A helical glutamine stood out in the binding site of the target, an ECF-subfamily sigma-24 subunit of RNA polymerase from Sphingobacteriaceae. In the starting model, it was hydrogen-bonded to the backbone of both CDR1 and CDR2 of the binder, a 118-residue nanobody.

Target sequence: MHTQMSDAELIELLRQDDQAAMREIFERYWKKLFSVALNRLAVPEQAEECVLDVLISVWERRNNLSLKHTLATYLAVAVKYRAIRILAKEYQKGLQNTVELKAYELYGYDVSSVDEYILEKELMETLETAVKQLPEKCRLIYRMSSEQGMSYKEIAKKLNLSEKTVQAHLTKATKTLRSDLGKQYPTFLISVVITSLHHLS

Starting nanobody: QVKLEESGGGLVQAGGSLRLSCAASGRTRLLAEMGWFRQTPGKERELVAAIGWFNGKTHYADSVKGRFTISRDNAKSTVYLQMNSLKPEDTAVYYCAAETVIGGRRYWGPGTQVTVSS

Structure prediction before any mutation:
């Protein structure tokens, strides 16, 4: 019975081309992942497409999937990165229209498509660098919230802290990350990347 | 919502061939499986052939193995049934069916008549 299997067992079945394992992964994660995507994209159709891309990619990459964390964490992080990629593409279209016009007028060059990938990579690398520089407790609590989708209450219970203490660490982490990223990126991109995940309980 | 539309049915002489097509529209990114059933008057629908949308694995009823081939075109959200060496007992209404990854709901086409004369 696939419904009673662990995620690790389901992934092994995927490697055996077991399509029912893919259906079970959809049933387990669709609703939660849709919420994660919708919190970042605000457009239901984009959120649905984002989640579909991520879940279908698990099938496509099933033979090369090497999980360092739980499948739940992998999927939530993958949805986060996919959403940022979508938003960076929309940001780059606005910027790129201006850059293409200026480049064409000044240099006669086409600067499309490559900038979308570079912006996403640079943003994510800059974020990871800033997160690594957070104080140890702030970093731990930030990753539990941002990467594992834990609420203030869940983090507080797991770490034996008050909810106010957890909130204080998240506020400090968020403020530090906004300061670091704000040197290079517009506010709306920073807000998407450093969104609070306490509503994902 | 997934909507299914069959084509390709008709009248054919025994030993002949037909190719059925079924195009899916709507939320087709949710497809998990597609296939064909057939029904003669007074009998229940029986599975003829099915194909997994992710793995491409096929399944055939024993009565059609070696004569029928199911295939898919995921880009067109379309499944095909190539029916060769047709027999009078293959005469039936053929229905396209699809199942989705979430909810397990099965969708049906309106059906297409296949008649094999002796």
């Amino acid at each position: 019975m696939h419904t009673q299997m662990s995620d690790a067992e389901l992934i092994e079945l995927l490697r055996q081309d077991d399509q029912a394992a893919m259906r079970e992964i959809f049933e387990r994660y669709w609703k939660k992942l849709f919420s994660v995507a919708l919190n970042r994209l605000a457009v239901p159709e984009q959120a649905e497409e984002c989640v579909l891309d991520v879940l279908i990619s698990v099938w496509e990459r099933r033979n090369n999937l090497s999980l360092k964390h739980t499948l739940a964490t992998y999927l939530a992080v993958a949805v986060k990165y996919r959403a940022i990629r979508i938003l960076a593409k929309e940001y780059q279209k606005g910027l790129q229209n201006t850059v293409e016009l200026k480049a064409y007028e000044l240099y006669g060059y086409d600067v499309s498509s490559v900038d979308e990938y570079i912006l996403e990579k640079e943003l994510m690398e800059t974020l990871e660098t800033a997160v690594k520089q957070l104080p140890e407790k702030c970093r731990l609590i930030y990753r539990m919230s941002s990467e594992q989708g834990m609420s203030y209450k869940e983090i507080a219970k797991k770490l034996n802290l008050s909810e106010k203490t957890v909130q204080a660490h998240l506020t400090k982490a968020t403020k530090t990350l906004r300061s670091d990223l704000g040197k290079q990126y517009p506010t709306f991109l920073i807000s998407v990347v450093i969104t609070s995940l306490h509503h994902l309980s | 919502q997934v909507k299914l539309e069959e084509s390709g049915g008709g009248l054919v002489q025994a030993g002949g061939s037909l190719r059925l097509s079924c195009a899916a529209s709507g939320r087709t990114r949710l497809l998990a499986e597609m296939g064909w059933f057939r029904q003669t008057p007074g009998k229940e629908r029986e599975l003829v052939a099915a194909i997994g949308w992710f793995n491409g694995k096929t399944h055939y009823a024993d009565s059609v193995k070696g004569r029928f081939t199911i295939s898919r075109d995921n880009a067109k959200s379309t499944v095909y049934l190539q029916m060769n060496s047709l027999k009078p007992e293959d005469t039936a209404v053929y229905y396209c069916a699809a199942e989705t990854v979430i909810g397990g709901r099965r969708y049906w086409g309106p059906g297409t008549q296949v008649t094999v004369s002796s």

All structures and binding effects here were computed, and none was measured at the bench. Numbering runs sequentially along each chain, not by an antibody scheme.

That glutamine was Gln19, and the binder's Phe54 and Asn55 lay against both it and target Trp59. From CDR3, Glu99 paired with target Arg23, while Val101 and Ile102 covered the aromatic patch of target Phe26 and Trp30. CDR1 reached an acidic helical stretch of the target, where Glu48, Glu49 and Asp53 flanked Leu52. Each mutant was compared with the baseline, the best design up to that point.

## G103S in CDR3

The G103S mutant seemed, by prediction, to bind less strongly than the starting baseline. The binder's Gly103 had made a backbone hydrogen bond to target Glu27, whereas serine kept no stable contact. A new salt bridge from binder Arg29 to target Glu49 did not compensate. The loop may have needed glycine's small size or backbone freedom, and glycine stayed.

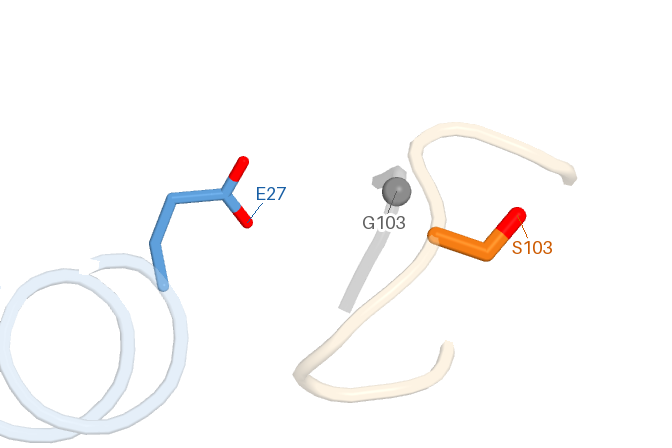
The G103S swap beside target Glu27, with the old residue in gray, the new in orange and the target in blue. Here and below, any dashes link polar atoms that lie close in one sampled model; the text goes by what most predictions agree on, which may be fewer bonds.

## R29S in CDR1

For R29S, the predicted binding outlook was strongly negative. The binder's Arg29 had rested on target Leu52 and formed a salt bridge with target Asp53. Serine has neither the reach nor the charge for that, and the mutant could not be placed reliably on the target. The swap was dropped.

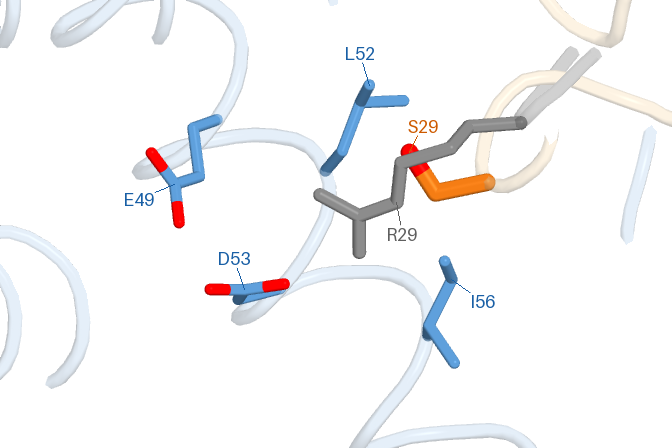
The R29S swap with target Glu49, Leu52, Asp53 and Ile56.

## V101Q in CDR3

Versus the baseline, V101Q was predicted to be the stronger binder. Glutamine lay against target Phe26 as valine had, and the binder's Phe54 picked up a contact with target Ile56. An unbranched side chain with a polar tip may have let the loops settle more comfortably, although no new hydrogen bond appeared. V101Q became the baseline.

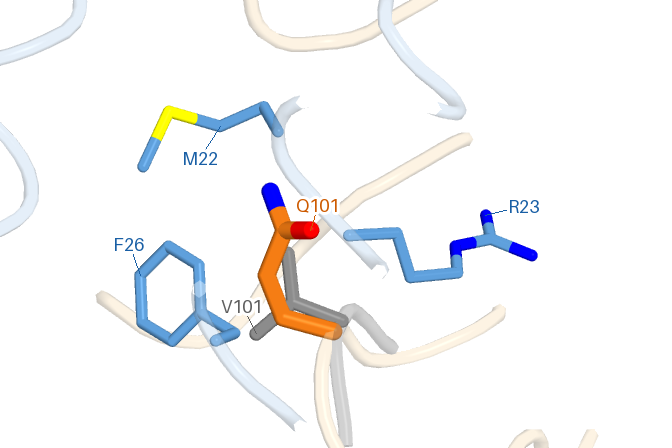
The V101Q swap near target Met22, Arg23 and Phe26.

## I102F in CDR3

The I102F mutant probably bound less strongly, according to the calculation. The binder's Ile102 had touched both Phe26 and Trp30 of the target, but phenylalanine kept only Trp30. A rigid, flat ring was presumably a poorer fit across the two aromatics than an aliphatic chain, and isoleucine was retained.

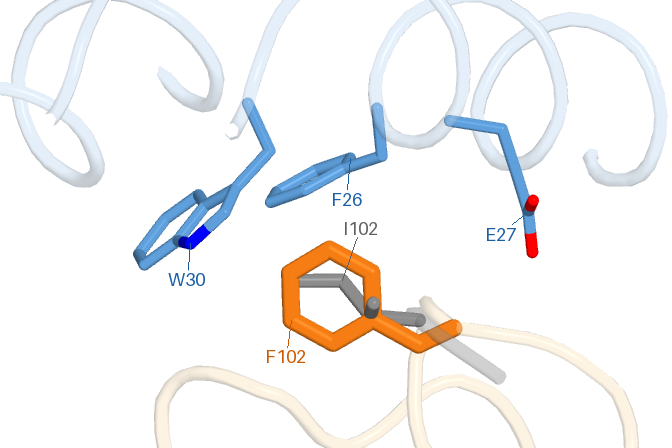
The I102F swap with target Phe26, Glu27 and Trp30.

## R27I in CDR1

The binder received R27I, and the computed outcome was a decline in binding. Its Arg27 had formed a salt bridge with target Glu48. Isoleucine still touched that glutamate but offered only hydrocarbon to a charged group, which suggested that the charge pairing was what counted. Arg27 stayed.

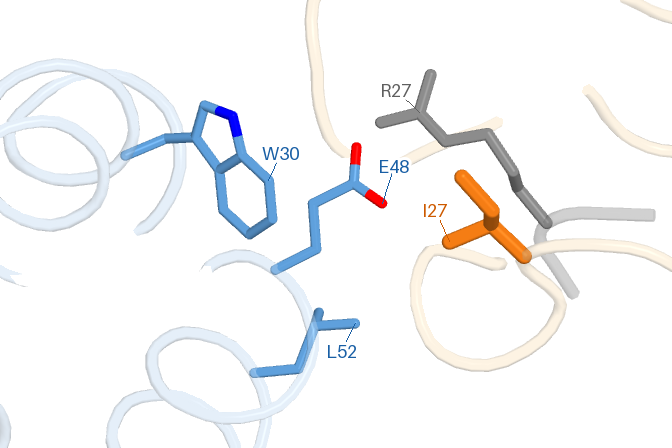
The R27I swap beside target Trp30, Glu48 and Leu52.

## R29F in CDR1

As a mutant of the baseline, R29F was a far weaker predicted binder. Arginine's contacts with target Leu52 and Asp53 disappeared, phenylalanine found no lasting partner, and the nanobody sat differently on the target. A ring might in principle have suited the leucine, but bulk apparently could not replace a positive charge on this acidic stretch. The baseline held.

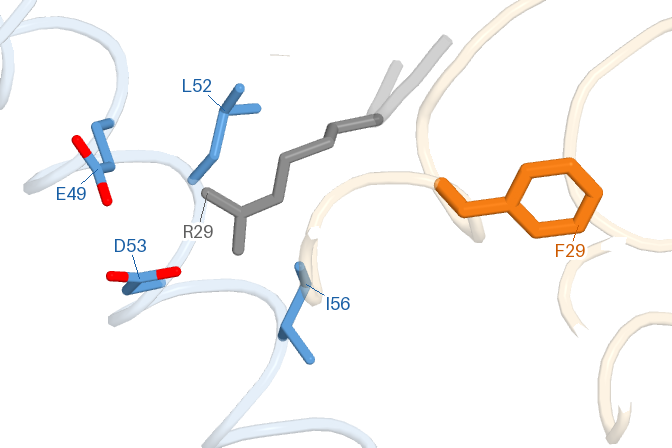
The R29F swap with target Glu49, Leu52, Asp53 and Ile56.

## I102M in CDR3

It seemed from the model that I102M bound about as strongly as the baseline. Methionine spanned target Phe26 and Trp30 as isoleucine had, and the binder's Ala32 gained a contact with target Arg23. Set beside I102F, this suggested that reaching both rings mattered more than the exact aliphatic shape. With no clear gain, Ile102 remained.

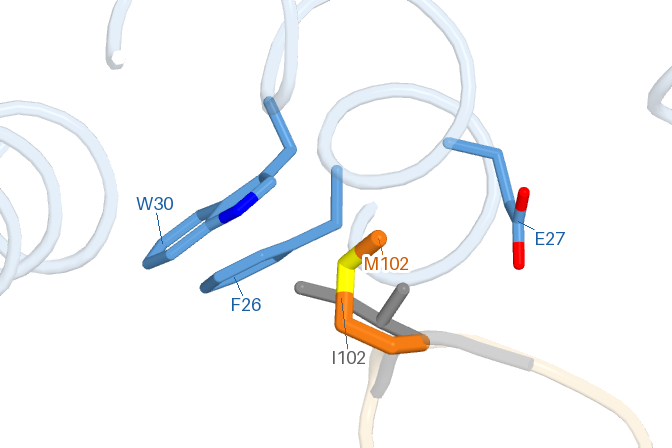
The I102M swap near target Phe26, Glu27 and Trp30.

## E33D in CDR1

The computed binding outlook for E33D was sharply negative. The binder's Glu33 had only grazed target Gln19 and Arg23, while aspartate actually made a hydrogen bond to Gln19. The contacts therefore did not explain the loss. Drawing the carboxylate closer to the backbone may have disturbed the loop, but that was conjecture. Glutamate was kept.

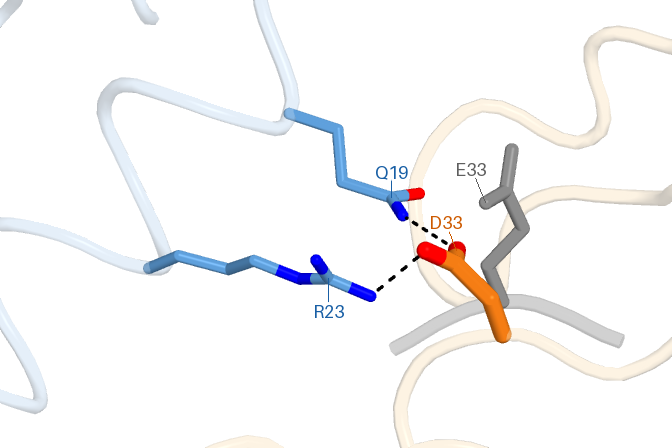
The E33D swap with target Gln19 and Arg23.

## G52T in CDR2

Against the baseline, G52T was predicted to be much the weaker binder. Glycine and threonine alike only brushed target Gln19, but their neighbours changed: binder Asn55 no longer packed against Gln19, and binder Phe54 gained a contact with target Phe26. A branched side chain probably crowded the loop and shifted its fit around the glutamine. The swap was discarded.

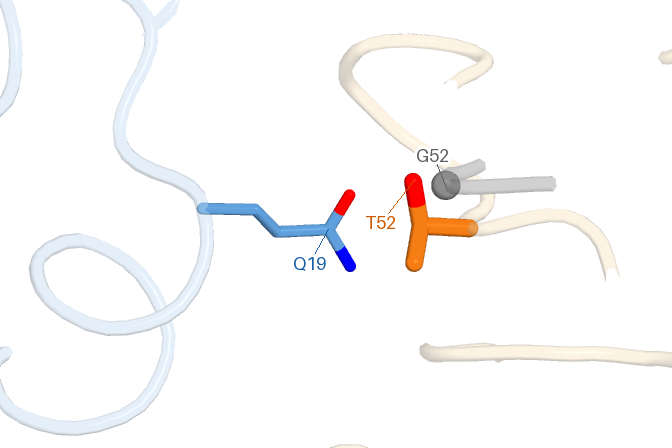
The G52T swap beside target Gln19.

## G103V in CDR3

The G103V mutant was expected to bind far less strongly. Where the binder's glycine had hydrogen-bonded through its backbone to target Glu27, valine left no trustworthy model of the complex from which to read contacts. Serine had hurt and the bulkier valine hurt more, consistent with a tight spot or a backbone shape best suited to glycine. Gly103 stayed.

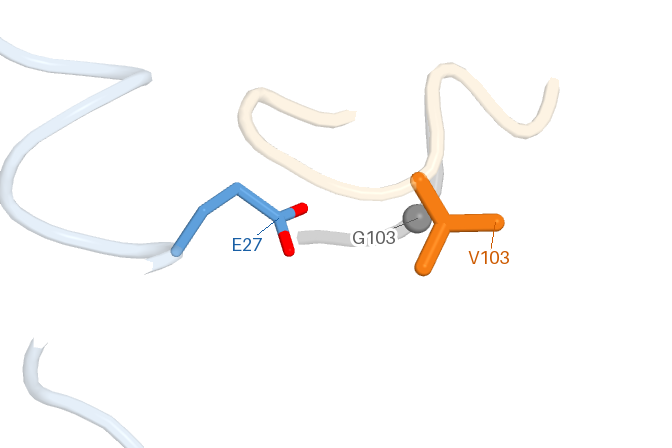
The G103V mutant laid onto the earlier design's pose, with target Glu27.

## Q101Y in CDR3

With Q101Y introduced, the modelled result was a decline in binding. Glutamine had contacted target Phe26, and tyrosine extended that to target Met22 and Arg23, but the backbone hydrogen bond from binder Gly103 to target Glu27 was lost. The large ring may have won its extra surface by displacing the rest of the loop. Gln101 was retained.

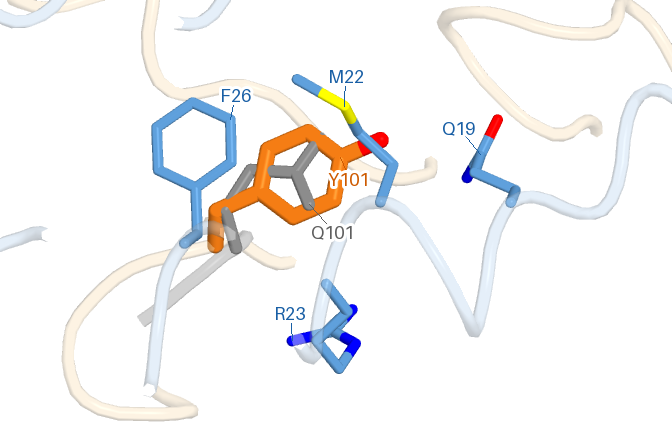
The Q101Y swap among target Gln19, Met22, Arg23 and Phe26.

## R29L in CDR1

Built on the baseline, R29L was computed to be a much weaker binder. Leucine could in principle have mimicked arginine's packing against target Leu52, though not its salt bridge to target Asp53, and no dependable placement emerged. Small polar, aromatic and aliphatic replacements had all fared badly, pointing to a need for length and positive charge together. Arg29 remained.

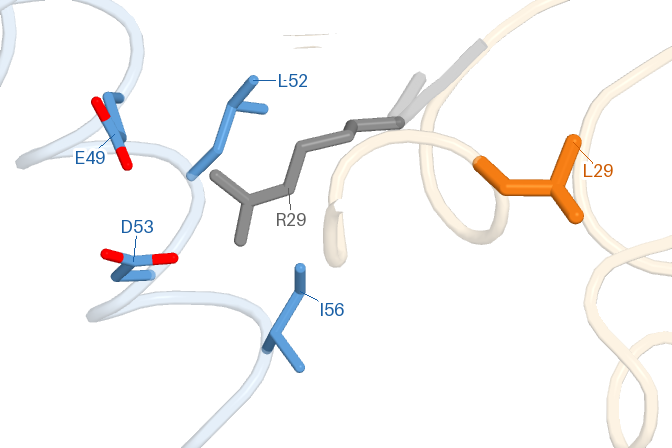
The R29L swap with target Glu49, Leu52, Asp53 and Ile56.

## L30K in CDR1

The L30K mutant appeared, in the prediction, to bind far less strongly than the baseline. There, the binder's Leu30 had nestled against target Trp30 and Leu52. Lysine kept Leu52 and reached target Glu48 to form a salt bridge, but gave up Trp30. The ion pair probably could not repay the cost of putting a charge into a hydrophobic spot, and leucine stayed.

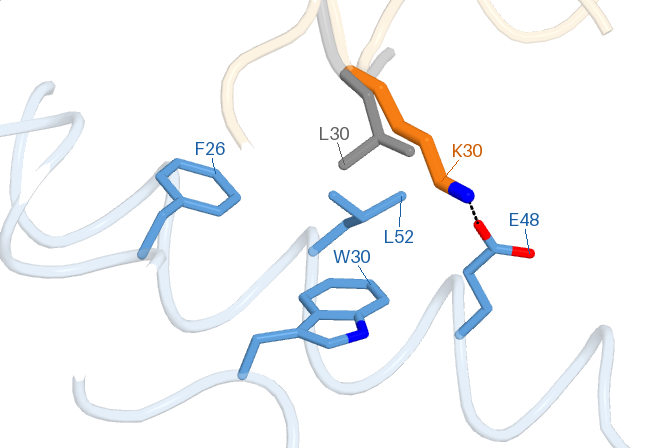
The L30K swap near target Phe26, Trp30, Glu48 and Leu52.

## L30N in CDR1

For L30N, the modelled binding outlook was negative. Asparagine held neither of leucine's contacts with target Trp30 and Leu52, although binder Arg27 added some packing against target Glu48. Since asparagine is close to leucine in size, the loss probably reflected its polarity, with a smaller penalty than lysine's full charge had brought. The baseline was unchanged.

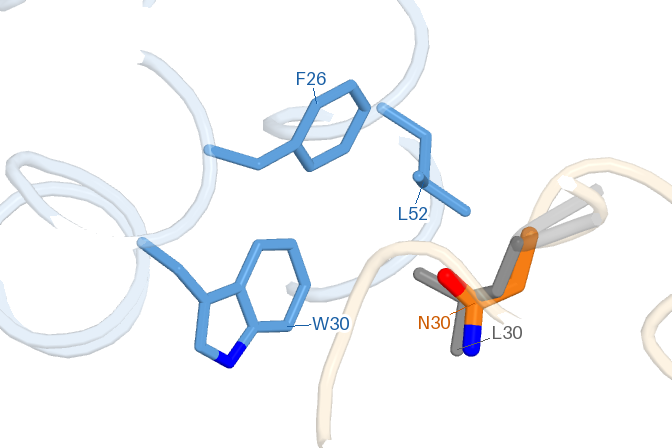
The L30N swap with target Phe26, Trp30 and Leu52.

## A32F in CDR1

Compared with the baseline, A32F was the stronger predicted binder. Phenylalanine preserved alanine's backbone hydrogen bond to target Gln19 and added packing against target Gln19, Ala20 and Arg23. The ring plausibly covered helix surface that a methyl group had left open. The bond from binder Gly103 to target Glu27 was lost, so that bond alone was unlikely to explain the earlier declines in CDR3. A32F joined V101Q in the baseline.

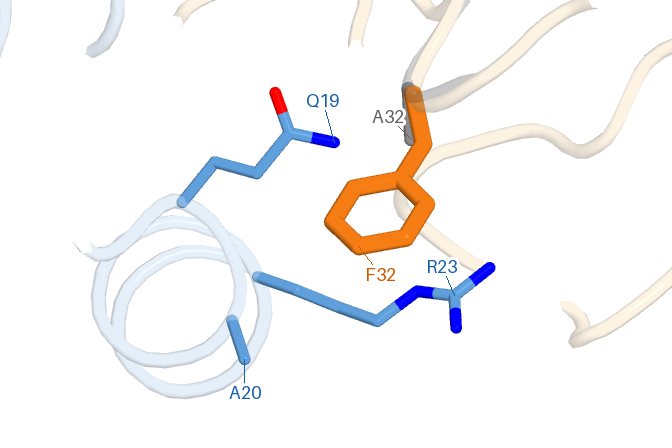
The A32F swap beside target Gln19, Ala20 and Arg23.

## T100L in CDR3

The T100L mutant probably bound more strongly, going by the computation. In the baseline, binder Thr100 made a backbone hydrogen bond to target Arg23, and leucine simply kept it, so the contacts did not account for the gain. Leucine may have supported the loop from within the nanobody. The swap was carried forward.

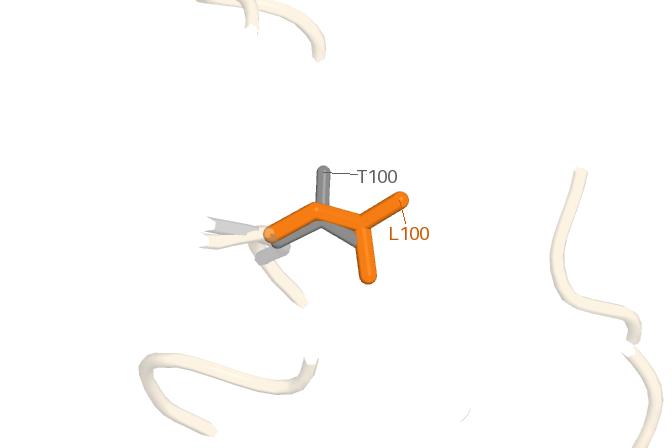
The T100L swap, with no target residue close enough to be drawn.

## The resulting nanobody

The best design overall was A32F+T100L+V101Q, predicted to bind far better than the starting nanobody, with a confidently modelled interface.

Final sequence: QVKLEESGGGLVQAGGSLRLSCAASGRTRLLFEMGWFRQTPGKERELVAAIGWFNGKTHYADSVKGRFTISRDNAKSTVYLQMNSLKPEDTAVYYCAAELQIGGRRYWGPGTQVTVSS

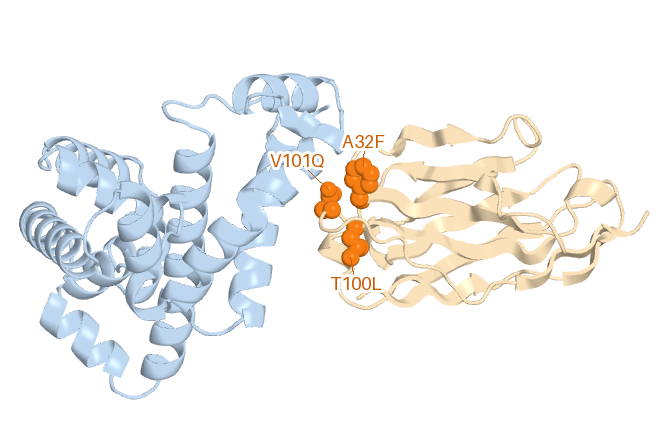
The whole final complex, with the target in pale blue, the binder in pale orange and the side chains of A32F+T100L+V101Q as orange spheres.

## What the predictions favored

Around target Gln19, the favored binder made backbone hydrogen bonds from Phe32, Trp53, Phe54 and Asn55. Its Phe54 also covered target Met22, Phe26 and Trp59, and its Asn55 bonded to the backbone of target Asp17, though positions 53 to 55 were never varied. The predictions preferred an aromatic ring to alanine at binder position 32, and strongly disfavored shortening the binder's Glu33 or enlarging its Gly52, lightly as both touched the target.

Along the target's acidic stretch, they favored long, positive side chains: binder Arg27 for target Glu48 and, above all, binder Arg29 for target Glu49 and Asp53. Next door, binder position 30 did best as a hydrophobic leucine against target Phe26, Trp30 and Leu52.

In CDR3, the favored design kept Glu99 paired with target Arg23, followed by leucine at 100, glutamine at 101 against target Phe26, isoleucine or methionine at 102 across target Phe26 and Trp30, and glycine at 103. The binder changes to avoid, on these predictions, were removing either CDR1 arginine, making position 30 polar or charged, placing aromatic rings at 101 or 102, and adding side chains at 52 or 103.